Mutating a minibinder against Sneathiella cytochrome c

The target was a cytochrome c from Sneathiella, a member of a family of heme proteins known for carrying electrons. The site lay across several helices and their neighboring loops, where lysines and arginines mingled with nonpolar residues.

Target sequence: MKVMLTKTAVAMLAGAALFMGIATAHSESTGNAEADFRIAEMKKLGMNMGAIGKVAKGEMSYSDSLNDNAMQIAEIAANMGKLFPEGSGVEASRAKPEIWTEKDAFQKDIENLQAAATQLVAAVKTGDQAMIGAALKETGGTCGACHKQFRKPKD

Starting binder, 92 residues long: ENELYDLLDEIKELYAAGDYRGAGRTFRRFVEASERLFRKLGYSPELQKELDELVELFEELKRRGATRESVEEFISALEDYMIALMAENPDW

Backbone model:
Amino acid sequence: MKVMLTKTAVAMLAGAALFMGIATAHSESTGNAEADFRIAEMKKLGMNMGAIGKVAKGEMSYSDSLNDNAMQIAEIAANMGKLFPEGSGVEASRAKPEIWTEKDAFQKDIENLQAAATQLVAAVKTGDQAMIGAALKETGGTCGACHKQFRKPKD
Amino acid sequence: ENELYDLLDEIKELYAAGDYRGAGRTFRRFVEASERLFRKLGYSPELQKELDELVELFEELKRRGATRESVEEFISALEDYMIALMAENPDW
Repeated sequence: MKVMLTKTAVAMLAGAALFMGIATAHSESTGNAEADFRIAEMKKLGMNMGAIGKVAKGEMSYSDSLNDNAMQIAEIAANMGKLFPEGSGVEASRAKPEIWTEKDAFQKDIENLQAAATQLVAAVKTGDQAMIGAALKETGGTCGACHKQFRKPKD
Repeated sequence: ENELYDLLDEIKELYAAGDYRGAGRTFRRFVEASERLFRKLGYSPELQKELDELVELFEELKRRGATRESVEEFISALEDYMIALMAENPDW
């Protein structure tokens, strides 16, 4: 009967409203296209980490789509150095100049992230919640180490 | 945020050294620093809920006594909170 189609339409509209709420969280531009792209990639990385985190905590069930989340993290990690071209450390960006003056230290942090992301992909493939959680925490630790050293604090 | 990373490392070191009272004092500083950070980031009910759950886990750990398993569970929850914090603070 006609009521089922109406309820489906309302559910679709409610879903759209939730997506509108997400859309209002857009960041302001730094005025530098490379820094803006970097921020967008960091946002994607964080969203993928969050999705895996919900499964690791038991808030969502594992599904094969979690492998896509882990692969995106690894892809962003593989390209991490390209996110920090010289000249992209503009005043509106939180990137510290030490990224470009302490290149060996920055590269080491990138390599640590890349290694952790590789292990995260492997852990997610197992479907083992405990292994996924452990690998996610290791990956998060490498993110934190780099942020602590090379990102300006939010005052 | 950098303060929170430092405090997390200190908490982990103090628990590993068996200094449970020192770890507890450092965790109280961690909670205070988190709440200061929330004022700067803008309020997030999800982050506040995770912080409240951490406080509850800490109080449980105090009441029942620290064991290897309960300390590991608490450290794991701290690490989960830091992941959630990083996910909501992507600016570079």

The binder began with its fourth helix against the target, its first helix beside target Lys148, and its tail near target Arg94 and Arg151. All structures and binding outcomes here were computer predictions, not measurements.

The first mutant, with lysine in place of Asn2 in the binder's first helix, was expected to have lower affinity. Asn2 had rested against target Lys148, and the new lysine could not be placed reliably. Repulsion between the positive charges was a possible cause.

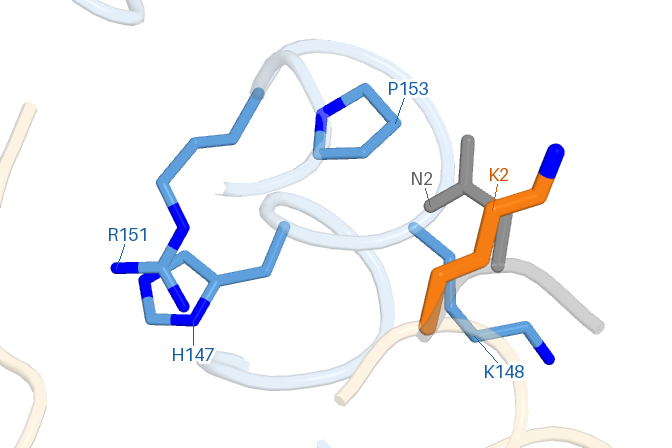
Lysine in place of Asn2 near target Lys148 and Arg151, with the old side chain gray, the new one orange and target residues blue. Each close-up shows one of several predicted models, with close polar atoms joined by dashes; some don't hold up in repeat predictions, and the text doesn't count them.

With aspartate in place of Ala87 in the binder's fourth helix, predicted affinity slipped. Alanine had sat against target Gly46, while the aspartate's position was uncertain. A spot so close to the target's backbone may have been ill suited to a larger, charged group.

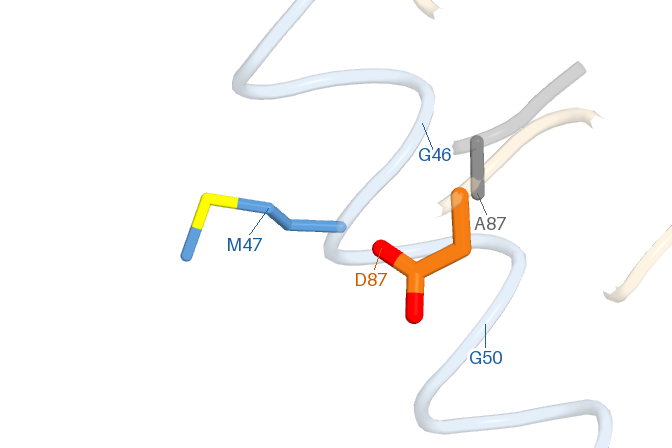
Aspartate in place of Ala87, with target Gly46, Met47 and Gly50.

For phenylalanine in place of Asp80, on the same helix, binding was expected to be stronger than the starting design's. Aspartate had touched target Lys57 and formed a salt bridge with Lys137. The ring lay against both lysines and also reached target Ala56, Gly133 and Leu136. Lysine has a long hydrocarbon stem, and covering this nonpolar surface probably outweighed the lost charge pair. The mutation was kept.

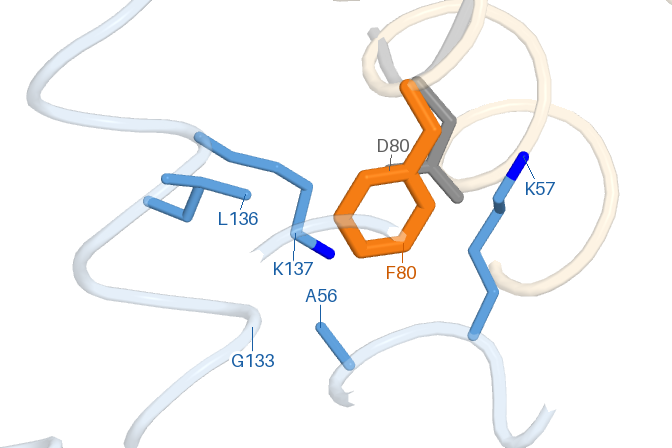
Phenylalanine in place of Asp80, with target Ala56, Lys57, Gly133, Leu136 and Lys137.

Histidine in place of Tyr5, in the binder's first helix, was predicted to hold the target more tightly. It preserved tyrosine's contact with target Gly144 and added one with Lys148. Binder Glu1 gained a hydrogen bond to target His147, binder Asp9 paired with target Lys148, and binder Glu50 no longer sat near the like-charged target Glu59. The smaller ring may have let the binder settle better, and it was carried forward alongside Phe80.

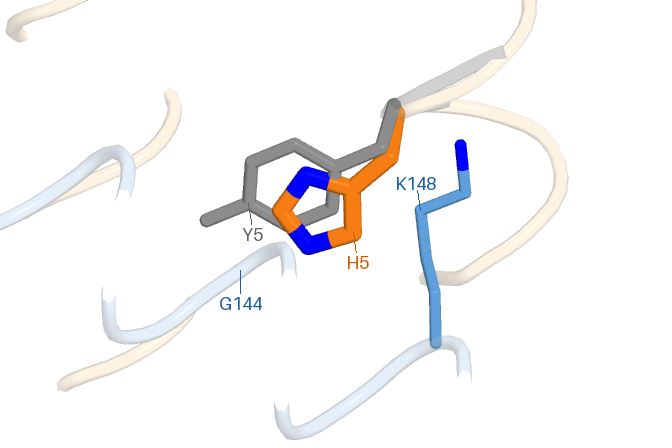
Histidine in place of Tyr5 near target Gly144 and Lys148, with the old binder overlaid on the new pose.

Asparagine in place of Pro90, in the tail, yielded a binder predicted to grip less firmly than the best design so far. Proline had leaned on target Met42 and Lys43. Asparagine made hydrogen bonds to their backbones and to target His147, but binder Asp91 lost its backbone bond to target Arg151, and binder Trp92 its packing against target Arg38. Proline's rigidity may have shaped the tail in a way the new bonds could not replace.

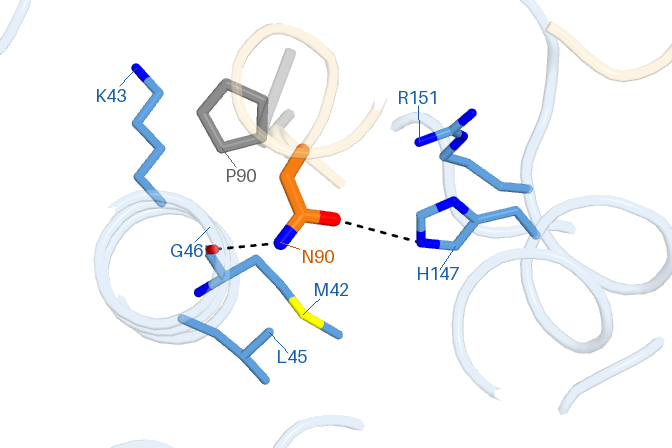
Asparagine in place of Pro90, with target Met42, Lys43 and His147.

With aspartate in place of the neighboring Asn89, the binder was expected to bind more tightly. The backbone hydrogen bond to target Arg151 remained, while a hydrogen bond to target Arg94 gave way to salt bridges with both arginines. Adding a negative charge with almost no change of shape apparently suited this positive patch. Asp89 joined the best design so far.

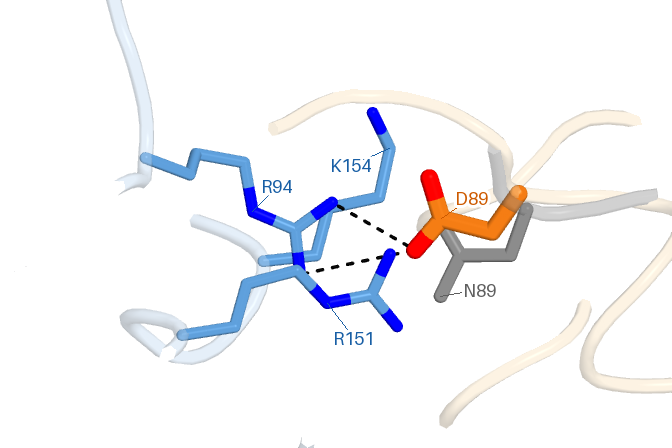
Aspartate in place of Asn89, with target Arg94, Arg151 and Lys154.

Glutamate in place of Leu57, in the binder's third helix, was expected to leave affinity about the same. Neither residue made lasting contact with the target, and the leucine stayed.

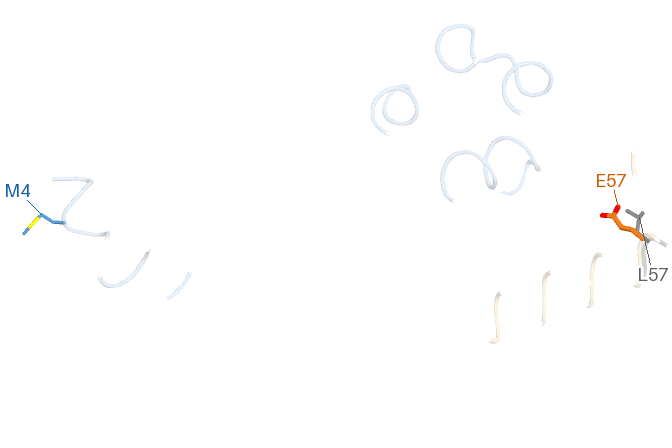
Glutamate in place of Leu57, with target Met4.

When leucine stood in place of Trp92, the binder's last residue, predicted affinity fell. Tryptophan had filled a pocket lined by target Arg38, Met42, Phe84, Ala95, Ile99, Cys146, His147, Phe150 and Arg151. Leucine retained the backbone hydrogen bonds to target Arg38 and Ser93, but packed only against Met42, Phe84, Ala95 and Arg151. It was probably too small for the space.

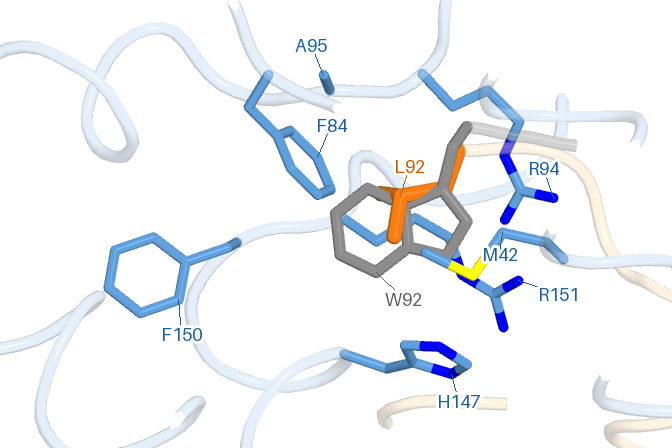
Leucine in place of Trp92, with target Met42, Phe84, Ala95, Phe150 and Arg151.

For glutamate in place of Lys49, in the binder's third helix, expected binding was on par with the best design so far. Neither side chain engaged the target consistently, which likely explained why reversing the charge mattered little. The mutation was not kept.

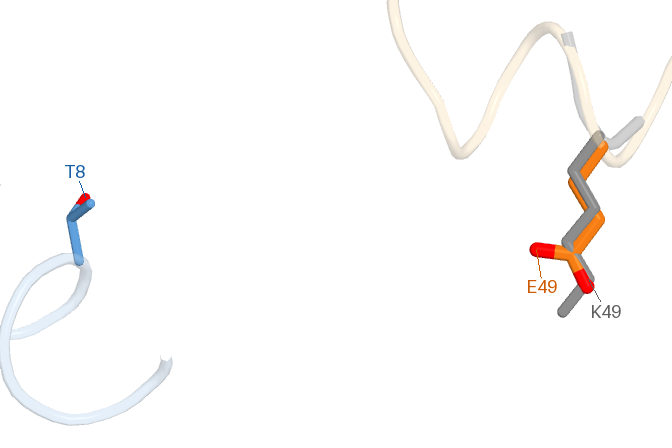
Glutamate in place of Lys49, with target Thr8.

Given glutamate in place of Ala77, in its fourth helix, the binder was predicted to hold the target about equally tightly. Alanine had no stable contact, and glutamate only grazed target Lys57. Ala77 was retained.

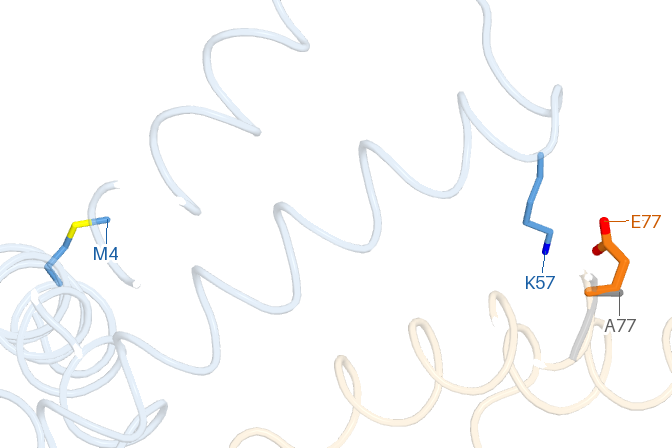
Glutamate in place of Ala77, with target Met4 and Lys57.

Tyrosine in place of Ala87 produced a binder predicted to grip far less firmly. It still met target Gly46 and also reached Met47, while binder Phe80 lost touch with target Gly133. Some polar contacts were gained elsewhere, so contacts alone did not explain the large drop. As with aspartate here, extra bulk may have disturbed the seating of the fourth helix.

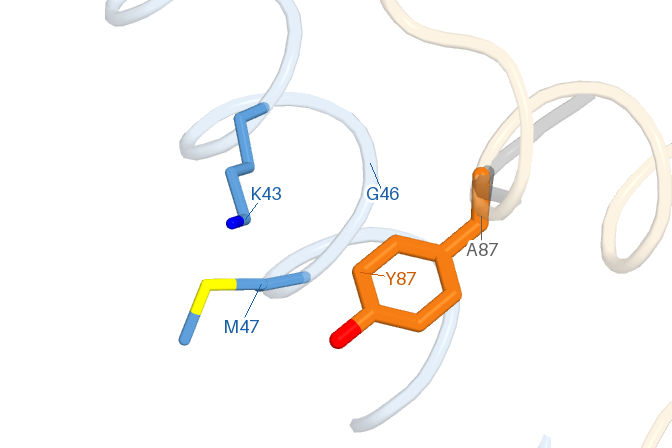
Tyrosine in place of Ala87, with target Lys43, Gly46 and Met47.

With leucine in place of Ile83, a turn earlier on that helix, the binder was expected to bind less tightly. Isoleucine had nestled against target Met49, Leu136 and Gly140. Leucine missed Met49, and binder Phe80 again parted from target Gly133. The two side chains are the same size, so the position of the branch probably mattered.

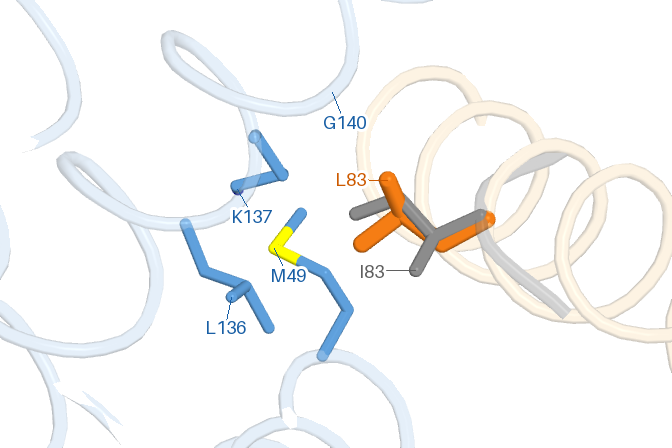
Leucine in place of Ile83, with target Met49, Leu136 and Gly140.

Lysine in place of Glu46, in the binder's third helix, was expected to leave affinity essentially intact. This position had no persistent partner on the target before or after, and the mutation was set aside.

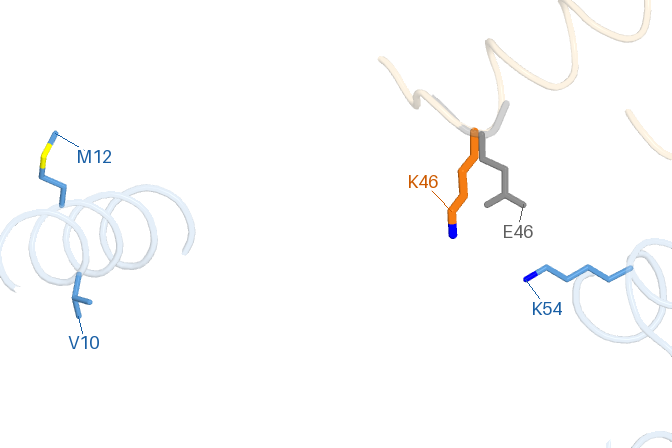
Lysine in place of Glu46, with target Val10, Met12 and Lys54.

Where aspartate was put in place of the binder's Trp92, predicted affinity dropped steeply. Aspartate formed a salt bridge with target Arg38, touched Ile39 and Arg94, and made hydrogen bonds to Ser93 and the backbones of Arg94 and Ala95. The ring's broad packing was gone, however, and polar bonds seemed a poor substitute.

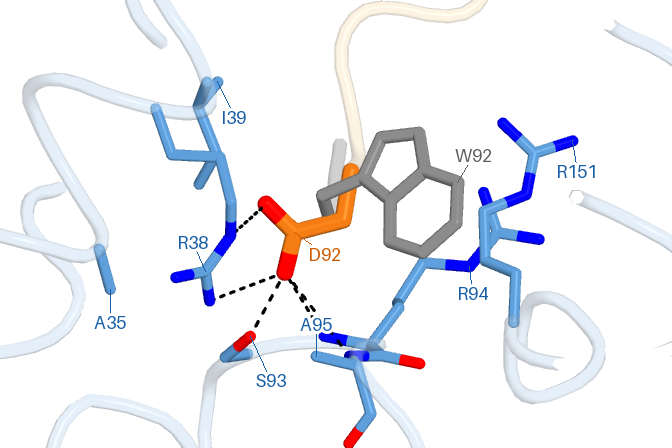
Aspartate in place of Trp92, with target Arg38, Ile39, Ser93, Arg94 and Ala95.

For glycine in place of Asp91, in the binder's tail, expected binding roughly matched the best design so far. The salt bridge to target Lys154 disappeared while the backbone hydrogen bond to target Arg151 survived, suggesting that the side chain added little. Asp91 nevertheless stayed.

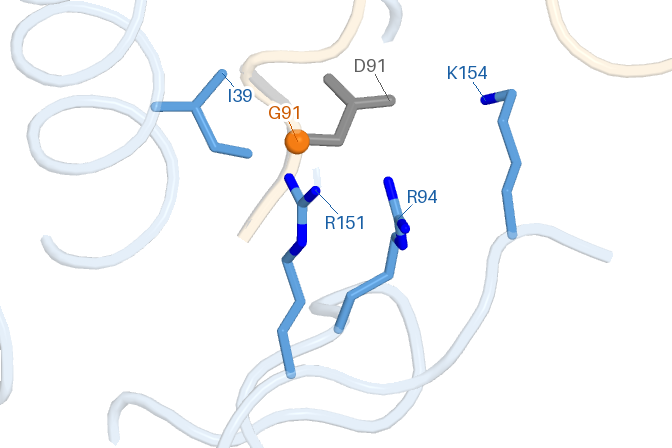
Glycine in place of Asp91, with target Arg151 and Lys154.

Histidine in place of Trp92 gave a binder predicted to grip far less firmly. The pocket contacts vanished, leaving histidine only a hydrogen bond to target Arg151. Its ring, although aromatic, was probably too small and polar to stand in for tryptophan.

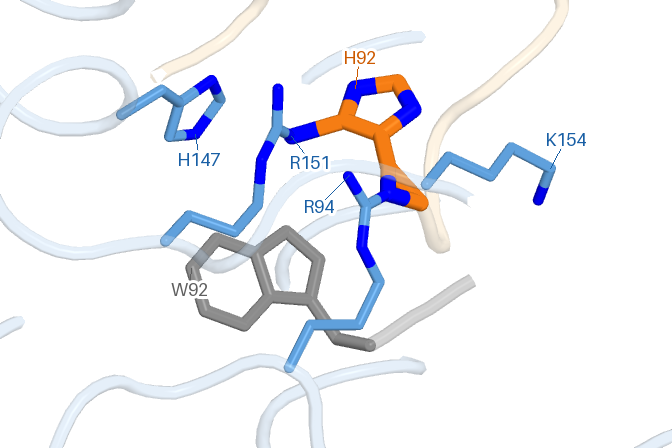
Histidine in place of Trp92 near target Arg94, His147 and Arg151, with the old binder overlaid on the new pose.

The best design overall combined histidine in place of Tyr5, phenylalanine in place of Asp80 and aspartate in place of Asn89. Its predicted binding was far better than the starting design's.

Final sequence: ENELHDLLDEIKELYAAGDYRGAGRTFRRFVEASERLFRKLGYSPELQKELDELVELFEELKRRGATRESVEEFISALEFYMIALMAEDPDW

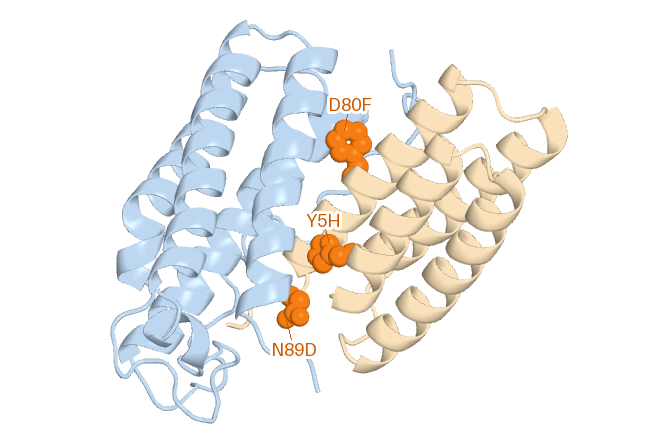
The whole final complex, with the target pale blue, the binder pale orange and the mutated side chains as orange spheres.

For this target, the predictions favored an interface carried by the binder's fourth helix and tail. They preferred tryptophan at position 92 to fill the pocket, phenylalanine at 80 to cover target Leu136 and the nearby lysine stems, isoleucine at 83 to reach target Met49, and a small alanine at 87 opposite target Gly46. Around these, they favored a rigid proline at 90, a negative charge at 89 beside the target's arginines, and histidine over tyrosine at 5.

The changes to avoid, by these predictions, were smaller or more polar residues at binder position 92, added bulk at 87, and lysine at 2 beside target Lys148. Altering charge at binder positions 46, 49, 57, 77 and 91 made little predicted difference. An added charge was favored only at 89, where the binder already reached oppositely charged partners.